# Substitutions in an antibody Fv directed at RsfS

The target was the ribosomal silencing factor RsfS from Verrucomicrobiota: MEPEELAKSCAQFASDKKAEGIVVLDMREISTFTDFFVICSGTSEPHLKAIAGEIESRLRVDHGVRPAAVDGFPASQWIVLDYMQVIVHVFHQERRDFYSLEDLWSDAPRLPLAL

The starting design was an antibody Fv: VH: EVQLVQSGPELKKPGASVKVSCKASGYISTDEYINWVRQAPGQGLEWMGWIDADTGETTYADDFKGRFVFSLDTSVSTAYLQISSLKAEDTAVYYCERYSGDSNWGQGTLVTVSS VL: DIQVTQSPSSLSASVGDRVTITCITSTDILKFLNWYQQKPGKVPKLLISGASKLLPGVPSRFSGSGSGTDFTLTISSLQPEDVATYYCLQTIKSEKTFGQGTKVEIK

Computed backbone of the complex, before any changes:
Amino acid sequence: MEPEELAKSCAQFASDKKAEGIVVLDMREISTFTDFFVICSGTSEPHLKAIAGEIESRLRVDHGVRPAAVDGFPASQWIVLDYMQVIVHVFHQERRDFYSLEDLWSDAPRLPLAL
Amino acid sequence: EVQLVQSGPELKKPGASVKVSCKASGYISTDEYINWVRQAPGQGLEWMGWIDADTGETTYADDFKGRFVFSLDTSVSTAYLQISSLKAEDTAVYYCERYSGDSNWGQGTLVTVSS
Amino acid sequence: DIQVTQSPSSLSASVGDRVTITCITSTDILKFLNWYQQKPGKVPKLLISGASKLLPGVPSRFSGSGSGTDFTLTISSLQPEDVATYYCLQTIKSEKTFGQGTKVEIK
Repeated sequence: MEPEELAKSCAQFASDKKAEGIVVLDMREISTFTDFFVICSGTSEPHLKAIAGEIESRLRVDHGVRPAAVDGFPASQWIVLDYMQVIVHVFHQERRDFYSLEDLWSDAPRLPLAL
Repeated sequence: EVQLVQSGPELKKPGASVKVSCKASGYISTDEYINWVRQAPGQGLEWMGWIDADTGETTYADDFKGRFVFSLDTSVSTAYLQISSLKAEDTAVYYCERYSGDSNWGQGTLVTVSS
Repeated sequence: DIQVTQSPSSLSASVGDRVTITCITSTDILKFLNWYQQKPGKVPKLLISGASKLLPGVPSRFSGSGSGTDFTLTISSLQPEDVATYYCLQTIKSEKTFGQGTKVEIK
């Protein structure tokens, strides 16, 4: 599965679970560590887990795609799904501005999404 | 491989209810979705919705929101479809499908709604 | 809602012919498309997942291709046992959509 398709898939599955503020940052001309960031928000710990769980489950079931790592910082506030070429960030809405990933990478182009 | 056995055919009058069962011969894994699919006589397949075997969370297609209810009883490895306020246009074969990357279908349950 | 349109609605071909069935979606579904086969009087069977992944036990004469909005199921050499109705299913959204089906018959 190509990295751009993977990133768009993650965005769609986050949307299916009513994630808010979904953006995909194109990191290919900016970073050597990954090709895309997928950033979104949830309203509660169960909501963050539902978003992350949907992404994991759908990619596994339909394409056999698994993350290299799943981490929390803590998982009640910020979940990271590391798909190597795509990194998914699921934030609690109250913590999203605090971490400011979008501002840190404000020069990254945003992919258009048809959610 | 898991085999799905559905309950027998039903003949109902308009306004009645029906509950179709779909029993797995083995354990239903938490990595699985149970889909429900309708096929009216001489017609194509319609996706009705699915239930997540891990969380019990349901998704319904727009045309099946309201009168159609999916449930899962993991203690007996059985999924259920309940249809309330039956209409003549509900006459169809109803299939369950276990989906986890591969796919297993129940044999179908004919529900006939006749005045 | 994602519209899924199959073509043709039906076809008739000779044994050994190459058969191509097309599925077109109203929006980009990446590679989230499944192909199903339903033989007369039988339950549906999944042939291909993820646009191109052949399921175990499916004959190698079946193949799938495409990404985005245009998808193709190909039977390289039609056999009598391939008489069936074929359906595509978009799986990118939680609310999934079948195509209307393509009936394949032998001349």

The prefixes H: and L: mark the antibody's heavy and light chains, each numbered sequentially, and residues without a prefix belong to the target. Every structure and outcome here was predicted by a model, and nothing was measured in the laboratory.

The site was mostly helical and spanned two stretches, Met1 to Lys17 and Glu54 to Arg66. The light chain's CDR-L1 and CDR-L3 loops bridged them. The heavy chain met the second stretch around Ser57, Arg60, Val61 and Asp62, and reached the first through a salt bridge from H:Glu57 to Lys17.

Each step made one substitution in the best design so far, which we will call the reference, and was compared with it.

## Step 1: L:D28G

We begin in CDR-L1, where L:D28G brought a large predicted loss and was discarded. L:Asp28 had no steady target contact, yet with glycine the complex could not be placed reliably. The contacts did not explain this, though glycine may have loosened the loop or removed a useful charge near Lys8.

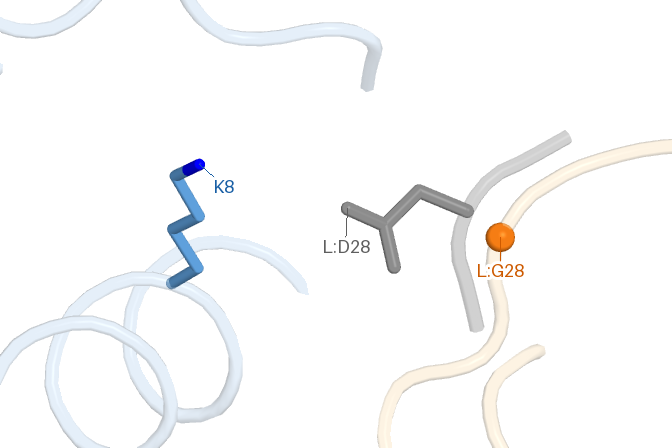
L:D28G near Lys8, with the old side chain in gray, the new one in orange and target residues in blue. Each close-up shows one of several predicted models, with close polar atoms joined by dashes; a bond that most other predictions lack is treated as absent in the text.

## Step 2: L:L30I

Two residues along, L:L30I was expected to help, and it became the reference. Leucine had rested against Glu5, Lys8 and Ser9, and isoleucine kept the same partners. Because isoleucine branches closer to the backbone, it may have fitted this helical surface more snugly or steadied the loop.

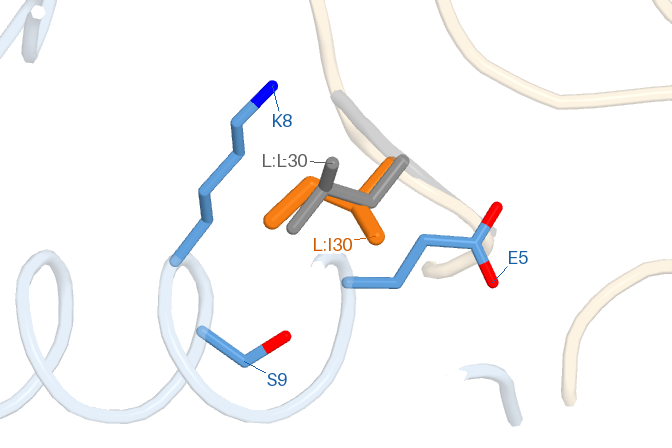
L:L30I beside Glu5, Lys8 and Ser9.

## Step 3: H:Y33S

In CDR-H1, H:Y33S gave a predicted loss and was not kept. H:Tyr33 had hydrogen-bonded to Ser57 and lain against Val61, whereas serine made no lasting contact. Serine also carries a hydroxyl, but presumably lacked the reach that the ring provided.

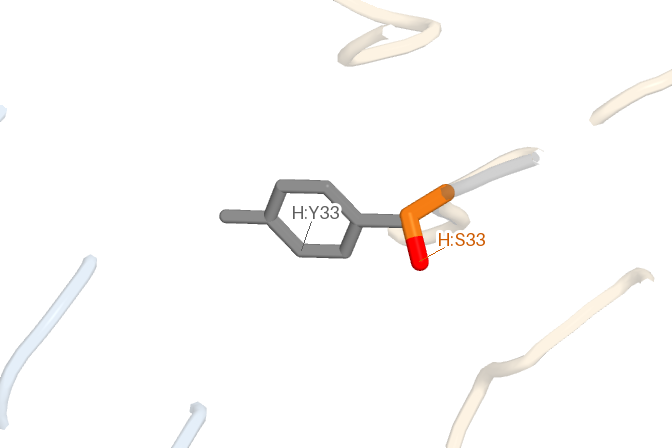
H:Y33S, with the old binder superposed on the new pose and no target residue near enough to draw.

## Step 4: H:G101L

The substitution H:G101L in CDR-H3 produced a predicted gain and was carried forward. Glycine had only grazed Val61, while leucine brushed Arg60, Val61, Gly64 and Arg66. A little extra coverage, or a stiffer loop, may have been responsible. The gain came even though H:Asp31 lost its salt bridge to Arg60.

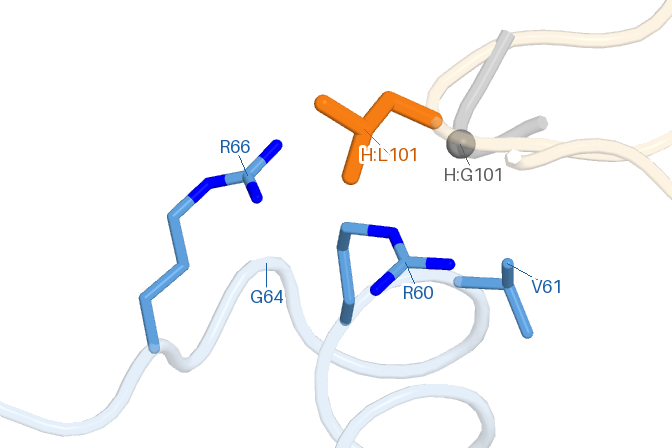
H:G101L with Arg60, Val61, Gly64 and Arg66.

## Step 5: H:D54E

With H:D54E in CDR-H2, predicted binding stayed about level, so the reference stood. Neither acid engaged the target steadily. Elsewhere, H:Asp31 settled against Arg60 and L:Ile92 lost touch with Phe13. Lengthening a side chain that had no partner apparently achieved little.

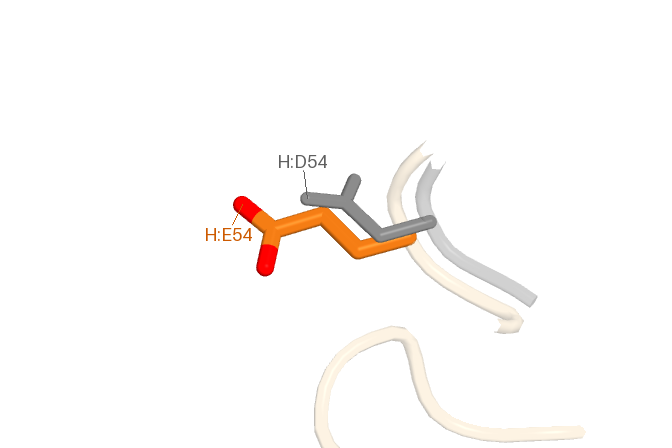
H:D54E, with no target residue close enough to be shown.

## Step 6: L:F32W

Back in CDR-L1, L:F32W was expected to hurt and was set aside. L:Phe32 had nestled among Met1, Ser9, Phe13, Asp62 and His63. Tryptophan kept these, added Leu59 and hydrogen-bonded to Ser9, and the H:Asp31 salt bridge to Arg60 returned.

However, L:Lys31 lost its backbone hydrogen bond to His63, and L:Ile92 came away from Phe13. The larger ring probably displaced its neighbours, a reminder that a residue can gain contacts while the interface as a whole suffers.

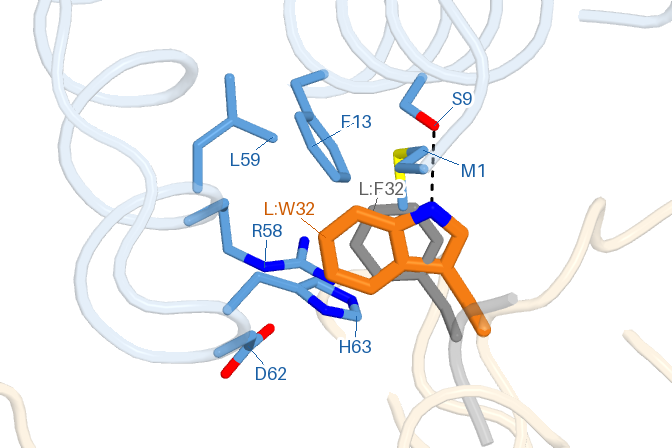
L:F32W among Met1, Ser9, Phe13, Arg58, Leu59, Asp62 and His63.

## Step 7: H:Y33S

H:Y33S was then applied to the reference that now carried H:Leu101, and the predicted loss was large. In place of the tyrosine's hold on Ser57 and Val61, there was no dependable pose at all. The added leucine evidently could not compensate, and tyrosine stayed.

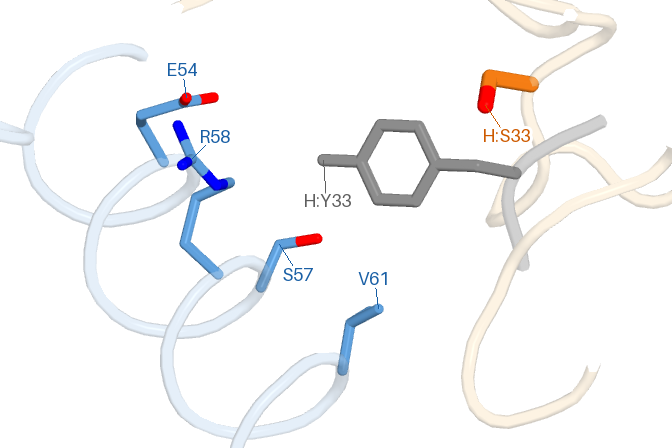
H:Y33S near Glu54, Ser57, Arg58 and Val61.

## Step 8: L:I30T

L:I30T made no appreciable difference to the prediction, and isoleucine was retained. Threonine still leaned on Glu5 and Lys8, but exchanged packing against Ser9 for a hydrogen bond. Around it, L:Asp28 gained a salt bridge to Lys8, L:Ser67 a hydrogen bond to Glu5, and L:Ile92 a contact with Ser9, while L:Lys93 lost a hydrogen bond to Gln12.

Threonine branches at the same carbon as isoleucine, which suggested that shape mattered more here than being nonpolar.

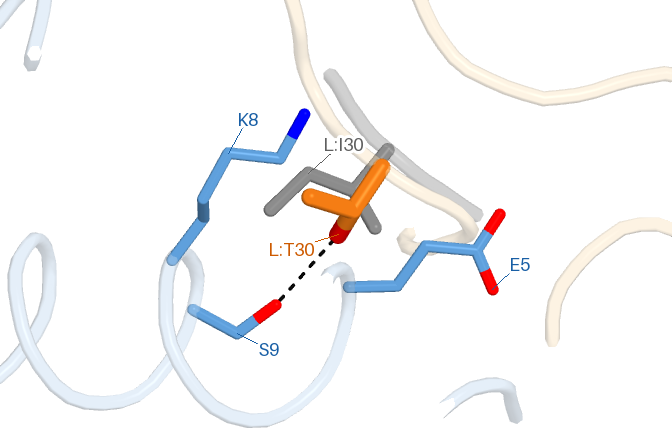
L:I30T against Glu5, Lys8 and Ser9.

## Step 9: H:Y33N

A large predicted loss followed H:Y33N, which was dropped. Tyrosine had spanned Ser57 and Val61, but with asparagine the model found no convincing arrangement of the complex. An amide can form hydrogen bonds, yet it probably offered neither the length nor the flat nonpolar face needed here.

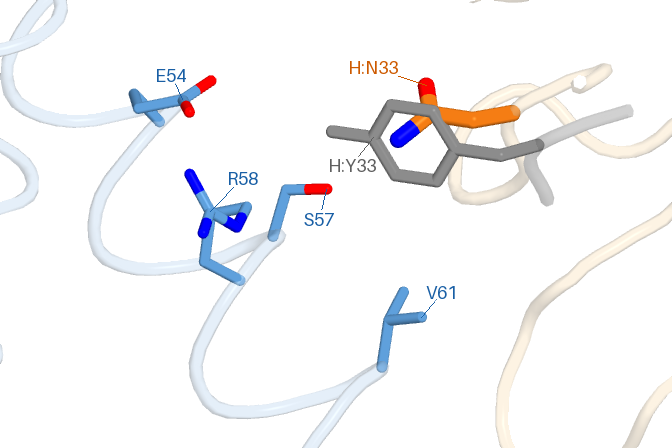
H:Y33N in the vicinity of Glu54, Ser57, Arg58 and Val61.

## Step 10: L:K93Y

In CDR-L3, L:K93Y yielded a predicted gain and became the new reference. Lysine had both packed against Gln12 and hydrogen-bonded to it, with a further backbone hydrogen bond to Arg58. Tyrosine kept the packing and the backbone bond, giving up only the bond to Gln12.

The contacts alone did not account for the gain. A broad ring may have covered Gln12 better, and removing a positive charge near Arg58 may also have helped.

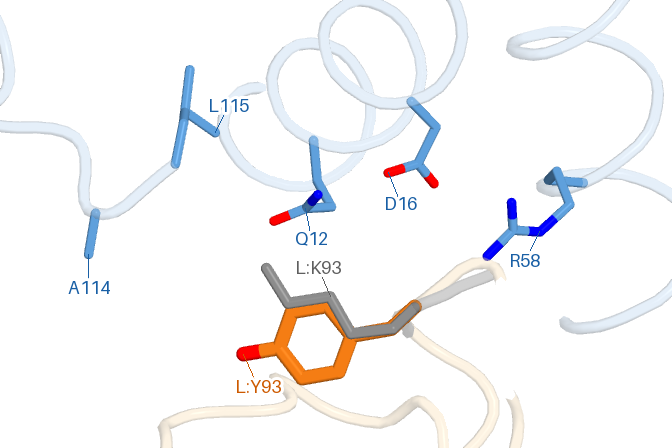
L:K93Y with Gln12, Asp16, Arg58, Ala114 and Leu115.

## Step 11: L:F32R

L:F32R was expected to hurt badly and went no further. Phenylalanine had filled the space between Phe13, His63 and their neighbours, whereas the arginine variant could not be positioned with confidence. Even with Asp62 nearby, a flexible, charged side chain seemed a poor replacement for a ring in this partly nonpolar space.

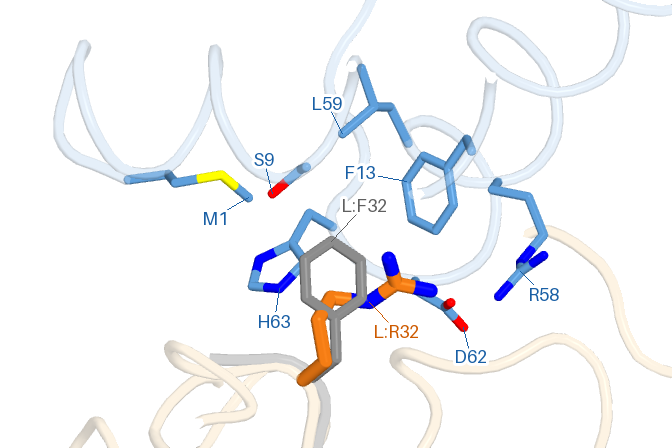
L:F32R, with the variant superposed on the earlier design's pose, among Met1, Ser9, Phe13, Arg58, Leu59, Asp62 and His63.

## Step 12: H:Y99F

In CDR-H3, H:Y99F caused a large predicted loss, so tyrosine remained. Both rings lay against Val61, but only tyrosine hydrogen-bonded to Asp62. Since the two differ by just a hydroxyl, this comparison pointed strongly to that bond. Without it, the carboxylate may have been left partly buried and short of a partner.

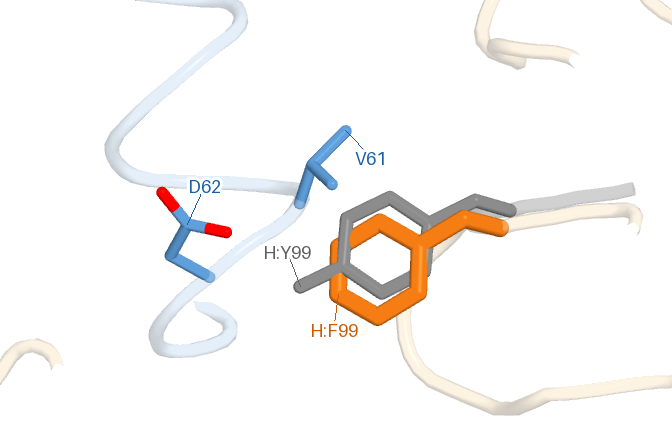
H:Y99F next to Val61 and Asp62.

## Step 13: H:D31S

The prediction hardly moved with H:D31S in CDR-H1, and the reference was unchanged. Aspartate had been resting against Arg60, while serine only skimmed Arg60 and Val61. As in step 4, a close pairing between this position and Arg60 appeared dispensable.

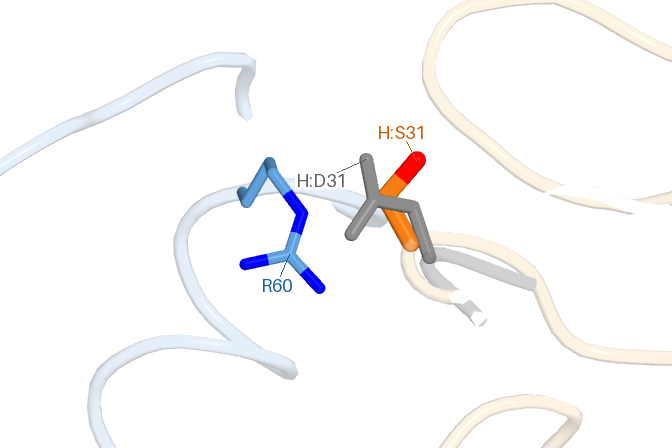
H:D31S beside Arg60.

## Step 14: H:Y33D

For H:Y33D, the result was a large predicted loss, and the substitution was rejected. Aspartate held neither Ser57 nor Val61. H:Trp50 also lost its packing against Arg58, L:Tyr93 its backbone bond to Arg58, and L:Ile92 its contact with Phe13.

A restored H:Asp31 salt bridge to Arg60 and firmer H:Leu101 packing on Val61 did not make up for this. The tyrosine seemed to support contacts well beyond its own.

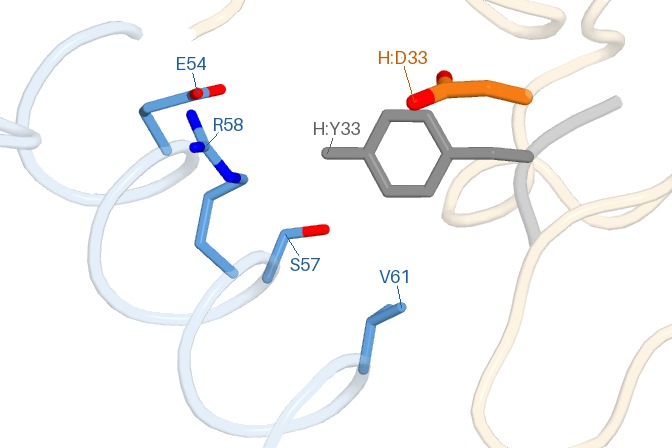
H:Y33D with Glu54, Ser57, Arg58 and Val61 around it.

## Step 15: H:D31I

H:D31I came out about even with the reference in predicted binding and was not adopted. Isoleucine lacked the aspartate's contact with Arg60 and found no steady replacement. The neighbouring H:Glu32, however, formed a salt bridge to Arg60 and packed against Val61, which may have offset the change.

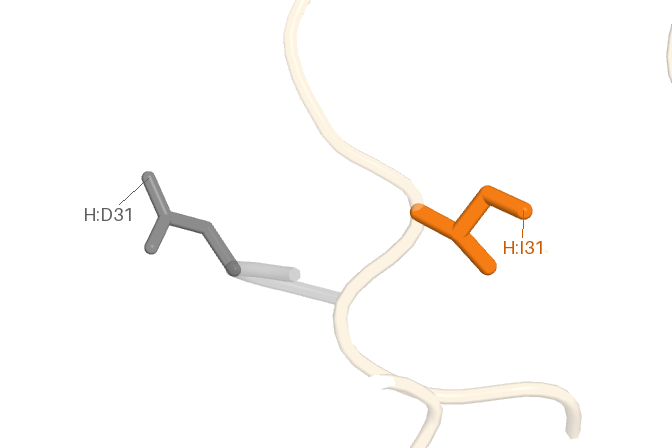
H:D31I, with the old binder overlaid on the new pose and no target residue within drawing range.

## Step 16: L:I30H

The substitution L:I30H was expected to hurt considerably, and isoleucine stayed. Histidine kept the contacts with Glu5 and Lys8 but lost Ser9, and L:Lys31 lost its salt bridge to Glu5. Since polar threonine had been tolerated, the likelier problem was a bulky, flat ring where a compact branch had fitted.

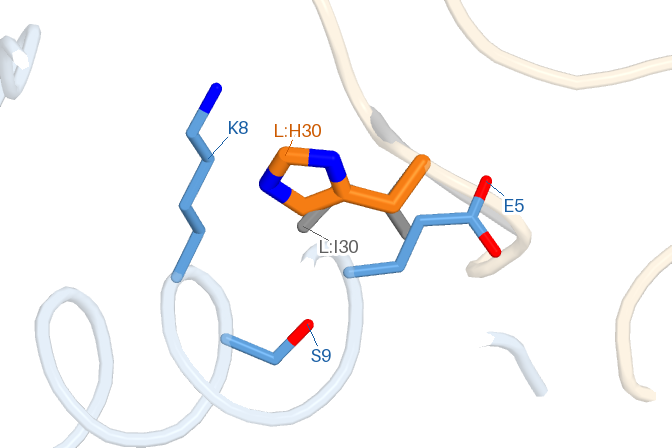
L:I30H alongside Glu5, Lys8 and Ser9.

## Step 17: H:Y33L

H:Y33L led to a large predicted loss and was not carried forward. Unlike tyrosine, leucine kept no steady hold on Ser57 or Val61, and H:Trp50 again came away from Arg58. Nonpolar bulk alone was therefore insufficient. The position probably needed the ring, its hydroxyl or both, which these substitutions could not distinguish.

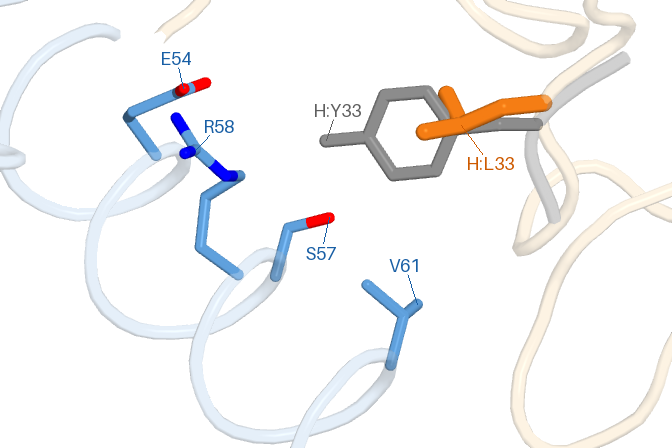
H:Y33L near Glu54, Ser57, Arg58 and Val61.

## The resulting design and what the target favored

The best design was the reference from step 10, carrying L:L30I, H:G101L and L:K93Y. It showed a large predicted gain over the start, with a confidently modelled interface.

Its sequences were: VH: EVQLVQSGPELKKPGASVKVSCKASGYISTDEYINWVRQAPGQGLEWMGWIDADTGETTYADDFKGRFVFSLDTSVSTAYLQISSLKAEDTAVYYCERYSLDSNWGQGTLVTVSS VL: DIQVTQSPSSLSASVGDRVTITCITSTDIIKFLNWYQQKPGKVPKLLISGASKLLPGVPSRFSGSGSGTDFTLTISSLQPEDVATYYCLQTIYSEKTFGQGTKVEIK

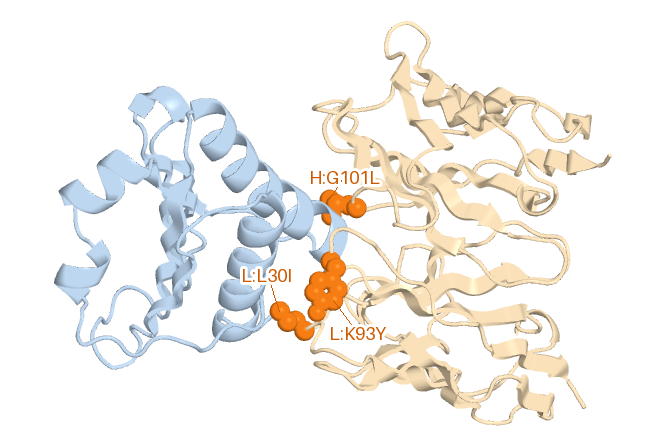
The whole final complex, with the target in pale blue, the binder in pale orange and the side chains that differ from the start as orange spheres.

The predictions favored aromatic anchors at the heart of this site: H:Tyr33 across Ser57 and Val61, H:Tyr99 with its hydroxyl on Asp62, and L:Phe32 between the two target stretches. Around them, they favored a compact branched residue at L:30, with isoleucine and threonine about equal, tyrosine over lysine at L:93, and leucine over glycine at H:101, although that leucine made no firm contact in the final model.

H:31 tolerated serine and isoleucine, and H:54 accepted either acid. The salt bridges from L:Lys31 to Glu5 and H:Glu57 to Lys17 persisted, as did the CDR-L3 backbone bonds to Arg58, but their contributions were never isolated. Nor was the possible repulsion between L:Lys96 and Arg58 tested.

On these predictions, a binder should avoid smaller, nonaromatic residues at H:33, loss of the hydroxyl at H:99, tryptophan or arginine at L:32, histidine at L:30 and glycine at L:28. Above all, the modelled site favored keeping well-fitted rings and their hydrogen bonds intact while refining the shapes around them.